# Shaping a minibinder for a PKHD-type hydroxylase

The starting design is a 94-residue minibinder that finds no well-defined position on its target, a PKHD-type hydroxylase from Hyphomicrobiales.

Target sequence: MYHLRNVIERHTLTAIVQALSDADWHDGRLTAGWQARQVKYNEQIAEGSDVHQQLSDLVGSALSSSSTFLALARPKSVLPFRFSRYSPGMEYGNHADDPVMSGIRTDLSITVFLSEPESYQGGELLIEHAAGVEKVKLPAGDAIVYPSSTLHRVEKVESGQRLVAVSWIRSLIRDHAAREILLDLDLARQGLFKQHGPSRDIDLLSKSLANLTRMWVDD

Starting design: RYFDDDDDDDKDRAREGIARFILKLYKYFSKNKGKESKELRKLLFRVFLIFLKLMKKDGFSFDDLSERQKKAFKELRKFFKGDDDDEDLEELLR

Predicted structure:
């Protein structure tokens, strides 16, 4: 899983939160499949409304400008964002995300936090992986990216409100291990370039990284 | 997520990069045992050699690796044994 810092600028975040405070909120179960519906207890703004489109475009544009997001996700498609609110008593029980949404294979899930962690009690995102369970409660404007095949839940909110924007990414790279290798190579190459500037060896590394990417693309 | 107290922005990013790459390559080959093409394996090995070359210019030492990372490196060498660039790896390690 990957923590993205400050993916939403403060002014954009303020505008999003203000628009969400004025929006009409509906039962979040309306967008859940039959199994997830049994454990999903939250609210969402209506998808397809003008406000949803505008807010989804704002968050999507911020991601497209993040070089870190582009390197870690290598996105082919990012679905429109879903905006969710958890009030006291609300939660989302353990589940894995649907493998296909709107005809798009879901490779990665993203949660963009819109509430400050201090402004609500409970509501941690729990993500299961081979080494155990990670509890995630990030600053507003930060995001977490994790494999869509991963079991996860949102613990009950005890006070305040948990506001998030969520989406799913179809990556150019199907294999998660390959994506992790490409990310680390790209970050290391960037660090070496910062330290040494241009060189033949960095040119060869960049060429090899590009060719490795070509071999792993599953388009 | 920030992963441990020993990591910060002032640490040698390149040395940590090679250590992470060793572990992730080992994990990749362990999961995909025998499924990768010969062409993919050669390209991964060449990327690894170029990365090691750049890191040795900066004073990289295998003594800086954890025991887990050293074990992973030894297993990676088994995956690459007999490839055309095997002598290049041995020369870099000297």
């Amino acid at each position: 899983m990957y923590h993205l810092r400050n993916v939403i600028e403060r002014h954009t975040l303020t505008a999003i939160v203000q628009a969400l405070s004025d929006a009409d909120w509906h039962d979040g179960r309306l967008t859940a499949g039959w199994q997830a519906r049994q454990v999903k207890y939250n609210e969402q703004i209506a998808e397809g409304s003008d406000v949803h489109q505008q807010l989804s475009d704002l968050v999507g544009s911020a991601l497209s400008s993040s070089s870190t997001f582009l390197a870690l996700a290598r996105p082919k498609s990012v679905l429109p964002f879903r905006f969710s609110r958890y009030s006291p008593g609300m939660e989302y029980g353990n589940h894995a995300d649907d493998p296909v949404m709107s005809g798009i294979r879901t490779d990665l899930s993203i949660t963009v936090f819109l509430s400050e962690p201090e402004s609500y009690q409970g509501g941690e995102l729990l993500i299961e992986h081979a080494a155990g369970v990670e509890k995630v409660k990030l600053p507003a404007g930060d995001a977490i990216v994790y494999p869509s095949s991963t079991l996860h839940r949102v613990e009950k909110v005890e006070s305040g409100q948990r506001l998030v924007a969520v989406s799913w990414i179809r990556s150019l790279i199907r294999d998660h291990a390959a994506r992790e290798i490409l990310l680390d190579l790209d970050l290391a190459r960037q660090g070496l370039f910062k330290q040494h500037g241009p060189s033949r060896d960095i040119d060869l590394l960049s060429k090899s990284l590009a060719n490795l990417t070509r071999m792993w693309v599953d388009d | 997520r920030y992963f441990d107290d020993d990591d910060d922005d002032d640490k040698d990013r390149a040395r940590e990069g090679i250590a992470r790459f060793i572990l992730k390559l080992y994990k990749y080959f362990s999961k995909n045992k025998g499924k990768e093409s010969k062409e993919l394996r050669k390209l991964l090995f060449r990327v690894f050699l170029i990365f090691l070359k750049l890191m040795k210019k900066d004073g990289f030492s295998f003594d800086d690796l954890s025991e887990r990372q050293k074990k992973a490196f030894k297993e990676l060498r088994k995956f690459f044994k007999g490839d055309d660039d095997d002598e290049d790896l041995e020369e870099l390690l000297r």

All structures, and the effect of every substitution, are computed rather than measured. Each trial modifies the best design so far, called the reference, and substitutions always refer to the binder.

## Trial 1: Y2E/A14V/K24H/L44F

These substitutions fall in the binder's opening strand and first two helices, where no contacts can be assigned. The variant ranks about level with the start, which remains the reference. Its placement is just as uncertain, so it reveals little about any one position.

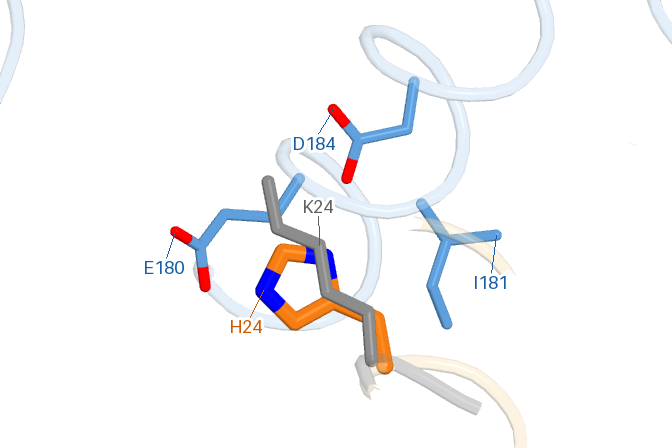
K24H is shown with the old side chain in gray, the new one in orange, and target Glu180, Ile181 and Asp184 in blue. These views use one predicted model apiece and draw its polar contacts as dashes; the text follows the consensus of the predictions, so the two can differ.

## Trial 2: Y2T/F3L/L40M/L54M

Two aromatic strand residues shrink, and two leucines in the second helix become methionines; none has an established partner. The predicted effect is positive, and the variant becomes the reference.

The binder now has a defined position. Its Thr2 rests against target Arg5, while its Leu3 forms a backbone hydrogen bond with target His3 and nestles among target Tyr2, Leu4, Thr68 and Leu72. Binder Met40 meets target Met215 and Trp216, and binder Met54 meets target Leu192, His196, Asp201 and Ile202. Smaller side chains may ease strand pairing, and flexible methionines may fit the helical surface, but their contributions cannot be separated.

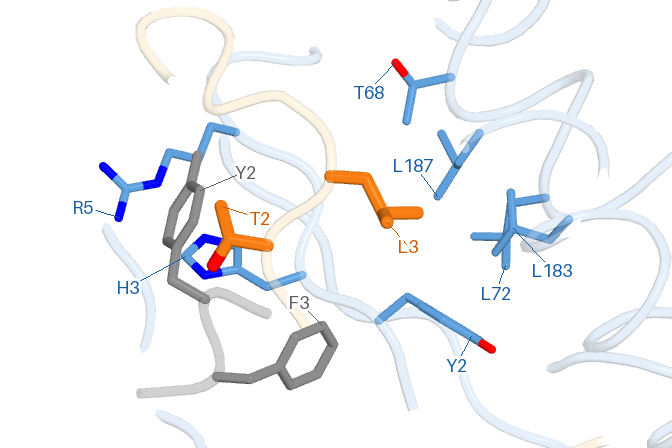
F3L and Y2T are shown on superimposed binders near target Tyr2, His3, Arg5 and Leu72.

## Trial 3: G17W/D58S

Binder Gly17 grazes target Asp184 and Ala188, and binder Asp58 hydrogen-bonds to target Gln195 and His196. The variant comes out behind in the prediction and is dropped.

Binder Ser58 keeps both bonds, and Trp17 lies against target Ala188. However, binder Asp10 loses its salt bridge to target Lys194, and binder Ala14 leaves target Gly191, suggesting that the bulky indole displaces the first helix.

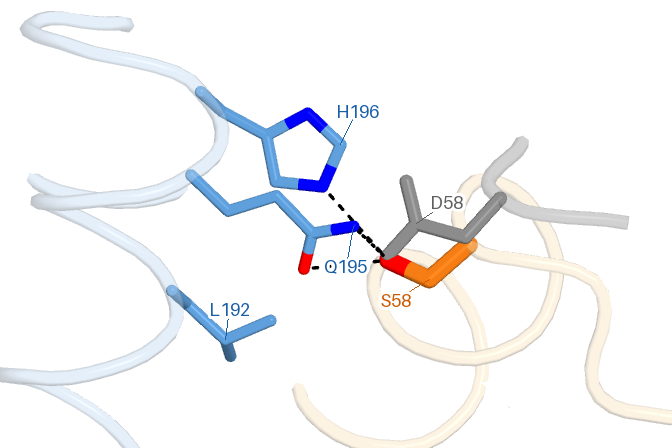
D58S appears beside target Leu192, Gln195 and His196.

## Trial 4: R1Y/K24R

Binder Arg1 pairs through its backbone with target His3, and binder Lys24 forms a salt bridge with target Asp184 while touching Glu180. Computed binding goes down, so the reference stands.

The binder can no longer be placed reliably. In principle, the backbone pairing and the salt bridge could both survive these substitutions, so the contacts do not explain the loss.

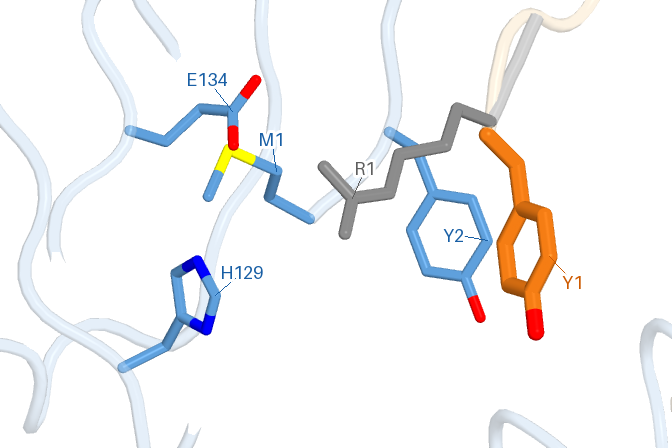
R1Y is drawn with target Met1, Tyr2, His129 and Glu134.

## Trial 5: L43D/R46T

Binder Leu43 lies against target Ser208, Asn211, Leu212 and Met215, whereas binder Arg46 has no lasting partner. The pair ranks better and is carried forward.

Binder Asp43 forms a salt bridge with target Lys207 and hydrogen bonds with Ser208 and Asn211, while binder Thr46 reaches target Leu204. A carboxylate probably suits this partly polar patch better than leucine, though the threonine may also contribute.

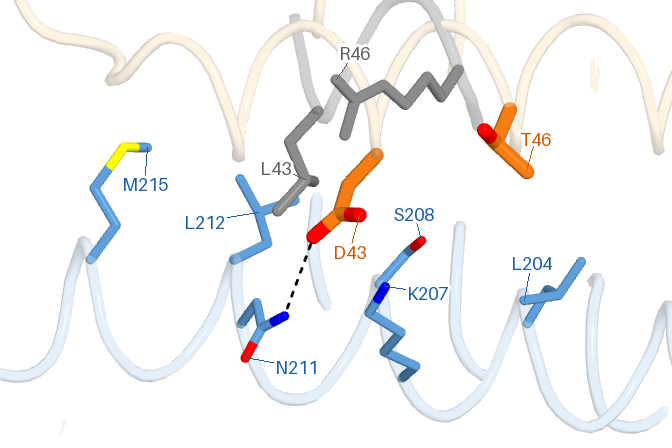
L43D and R46T face target Leu204, Lys207, Ser208 and Asn211.

## Trial 6: A14V/D64N

Binder Ala14 only brushes target Gln195, and binder Asp64 sits in a loop without consistent contact. Computed binding goes up, and both substitutions join the reference.

Binder Val14 fits against target Gly191 and Leu192, while binder Asn64 remains unengaged, making added hydrophobic packing the likelier cause. A14V also appears in trial 1, where there may be no settled interface for it to improve.

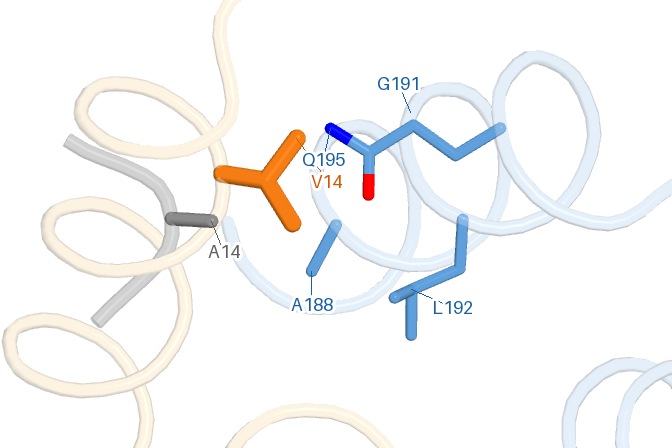
A14V is shown among target Ala188, Gly191, Leu192 and Gln195.

## Trial 7: D58G

In the current reference, binder Asp58 makes only glancing contact with target Gln195 and His196. Glycine ranks lower and is not kept.

It has no lasting partner, and binder Met54 also loses touch with target His196. Glycine's flexibility may loosen this end of the second helix.

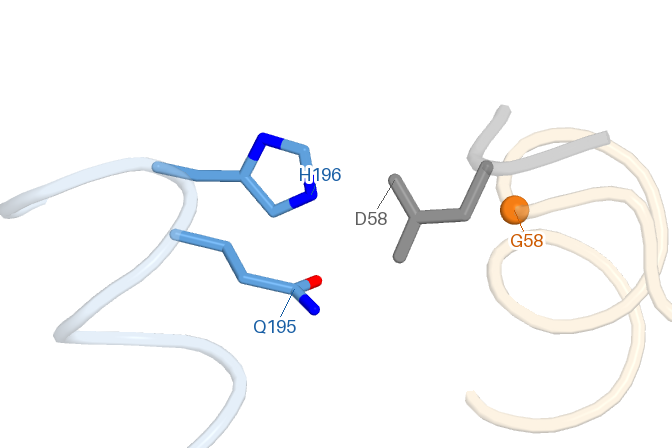
D58G appears next to target Gln195 and His196.

## Trial 8: R1K/F21Y/L25Q/F51Q

Binder Arg1 pairs with the target's strand and forms a salt bridge with its Asp184. Binder Phe21, Leu25 and Phe51 together cover a patch including target Ile181, Leu185, Ala188, Leu192 and Leu205. The predicted effect is strongly negative, and the reference is unchanged.

No reliable placement remains. Burying hydroxyl and amide groups against a hydrophobic surface is probably costly, although no single substitution can be blamed.

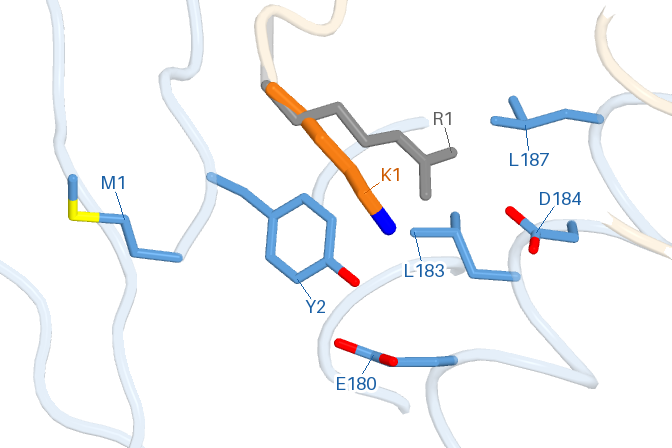
R1K is drawn with target Met1, Tyr2, Glu180 and Asp184.

## Trial 9: E39K/L44N

Binder Glu39 has no persistent contact, and binder Leu44 leans on target Leu212. The variant falls far behind in the prediction and is discarded.

Its position on the target becomes uncertain. Asparagine is polar and a poor helix former, so it may disturb the second helix, but the charge reversal could also matter.

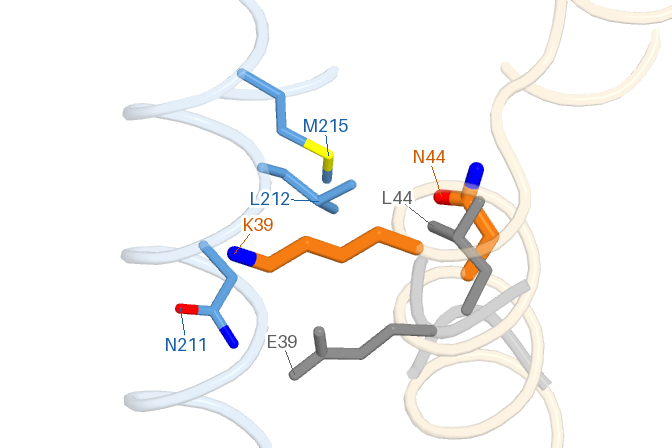
L44N and E39K are shown with target Asn211, Leu212 and Met215.

## Trial 10: L3I

Binder Leu3 sits among target Tyr2, Leu4, Thr68 and Leu72. Computed binding is essentially unchanged, and leucine stays.

Isoleucine preserves the backbone bond to target His3 and trades target Leu4 and Leu72 for Leu187. The pocket seems to accept more than one aliphatic shape.

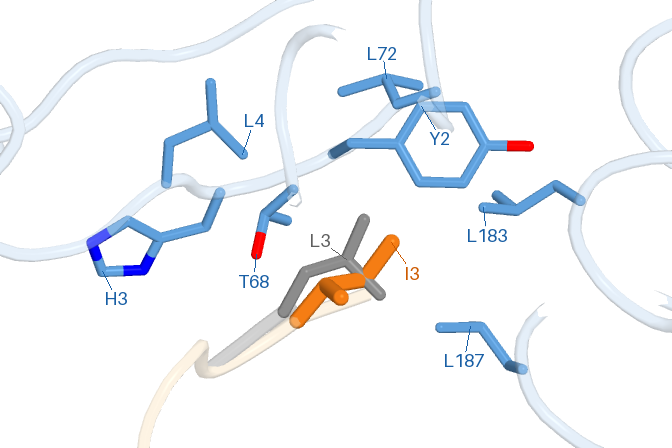
L3I is surrounded by target Tyr2, Leu4, Thr68, Leu72 and Leu187.

## Trial 11: F21H

Binder Phe21 covers target Ile181, Asp184 and Leu185. With histidine, the design ranks far worse, so phenylalanine is retained.

This substitution alone costs the binder its defined placement. The site appears to need a hydrophobic side chain, for which the smaller, polar imidazole is a poor replacement.

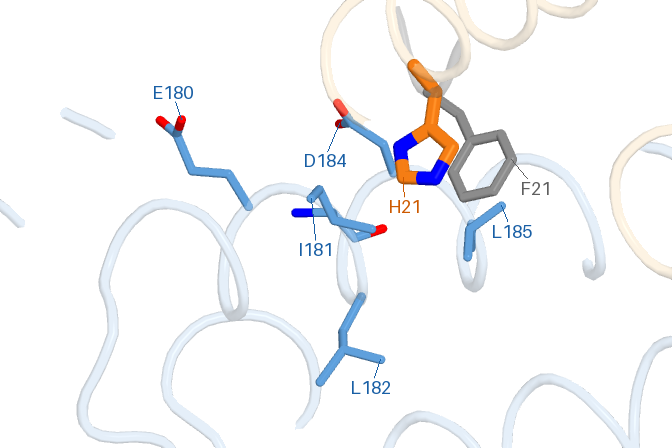
F21H appears with target Ile181, Asp184 and Leu185.

## Trial 12: G17S

Binder Gly17 scarcely reaches target Asp184. Serine comes out ahead in the prediction and enters the reference.

It settles against target Leu187 and Ala188. A small side chain plausibly fills a gap and steadies the helix, whereas the tryptophan of trial 3 may overfill the space.

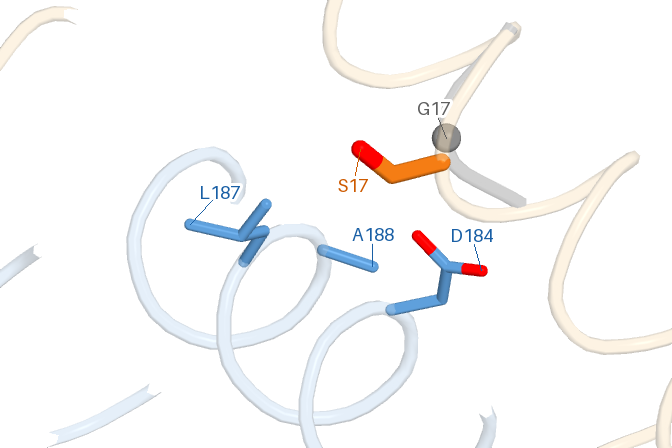
G17S is shown opposite target Asp184, Leu187 and Ala188.

## Trial 13: T2Y/F21N

Binder Thr2 touches target His3 and Arg5, and binder Phe21 still covers target Ile181, Asp184 and Leu185. Computed binding drops sharply, and neither substitution is kept.

Binder Tyr2 retains both partners. Binder Asn21 hydrogen-bonds to the backbone of target Asp184 and Leu185 but loses Ile181, and binder Ser17 loses its packing. Together with trial 11, this suggests that polar bonds cannot replace the phenyl ring's burial, though T2Y is not tested alone.

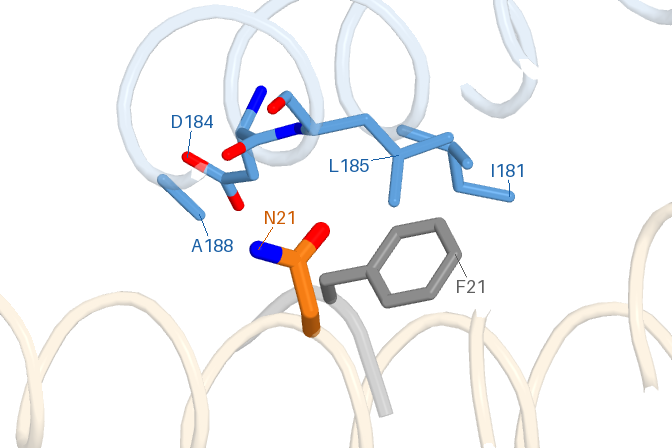
F21N is drawn beside target Ile181, Asp184, Leu185 and Ala188.

## Trial 14: D8G/K53R

Binder Asp8 lightly touches target Lys194, and binder Lys53 forms a salt bridge with target Asp201. The predicted effect is neutral, leaving the reference in place.

Binder Arg53 maintains the bridge, while Gly8 makes no consistent contact. Conserving a charge pair and losing a marginal contact apparently changes little.

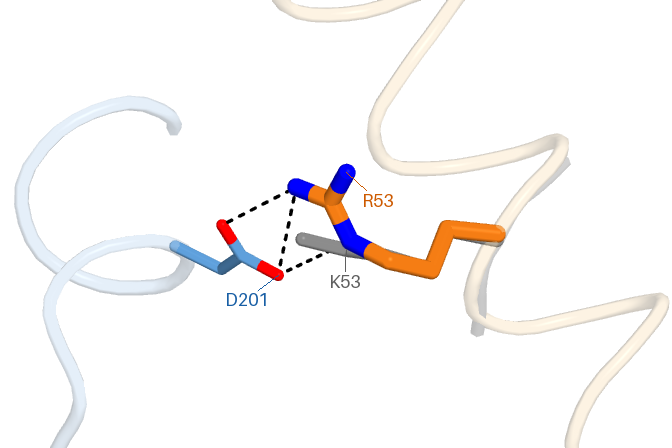
K53R is shown with target Asp201.

## Trial 15: D43G

Binder Asp43 holds a salt bridge to target Lys207 and a hydrogen bond to target Asn211. The variant ranks lower, and aspartate stays.

Glycine merely grazes target Ser208, and binder Thr46 loses target Leu204. Lost polar contacts and a more flexible helix are both plausible causes.

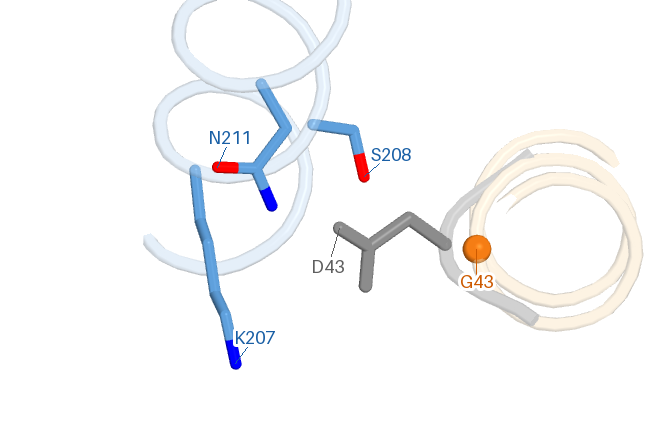
D43G appears near target Lys207, Ser208 and Asn211.

## Trial 16: R1M/L3M/D4S/L44A

Binder Arg1 and Leu3 pair with the target's strand, with Arg1 also bridging to target Asp184. Binder Asp4 touches target Arg5, and binder Leu44 touches target Leu212. The combination ranks higher and becomes the reference.

Both methionines preserve the backbone pairing, and binder Met3 exchanges target Leu72 for Leu183 and Leu187. Binder Ser4 and Ala44 make only faint contacts. Elsewhere, binder Asp5 gains hydrogen bonds to target Ser67 and binder Arg20 regains a salt bridge to target Asp184, while binder Asp43 loses its bridge. A better-seated strand and loop may explain the gain, but no substitution is isolated.

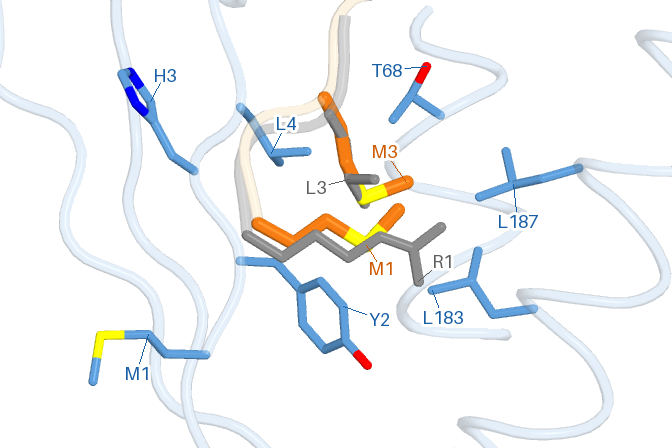
L3M and R1M are shown with target Met1, Tyr2, His3, Leu183 and Leu187.

## What the target wants

The design from trial 16 is the best overall, ranking far above the start with a confidently predicted interface. It carries R1M/Y2T/F3M/D4S/A14V/G17S/L40M/L43D/L44A/R46T/L54M/D64N.

Final design: MTMSDDDDDDKDRVRESIARFILKLYKYFSKNKGKESKEMRKDAFTVFLIFLKMMKKDGFSFDNLSERQKKAFKELRKFFKGDDDDEDLEELLR

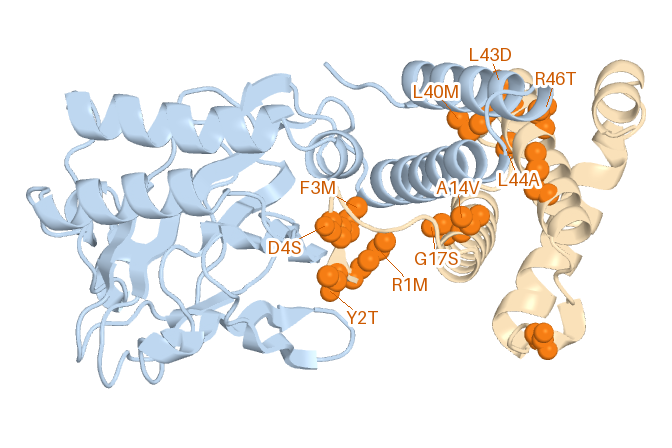
The final complex shows the target in pale blue and the binder in pale orange, with side chains that differ from the start as orange spheres.

The predictions favor a short binder strand paired with the target's N-terminus, with leucine, isoleucine or methionine at binder position 3. Alongside it, binder Phe21 and Phe51, supported by Val47 and Met54, cover the hydrophobic surface of target Ile181, Leu185, Leu192 and Leu205. The evidence is clearest for Phe21. Compact side chains, valine at binder position 14 and serine at 17, suit the close approach to target Gly191 and Ala188, while binder Met40 reaches target Trp216.

Around this core, the predictions favor complementary polar groups: binder Arg20 and Lys24 opposite target Asp184, lysine or arginine at binder position 53 opposite target Asp201, and binder Asp43 beside target Ser208 and Asn211. They disfavor polar replacements for binder Phe21 and glycine at binder positions 43 and 58. Less certainly, since these come with other substitutions, they also argue against tryptophan at 17, asparagine at 44 and glutamine at 25 or 51.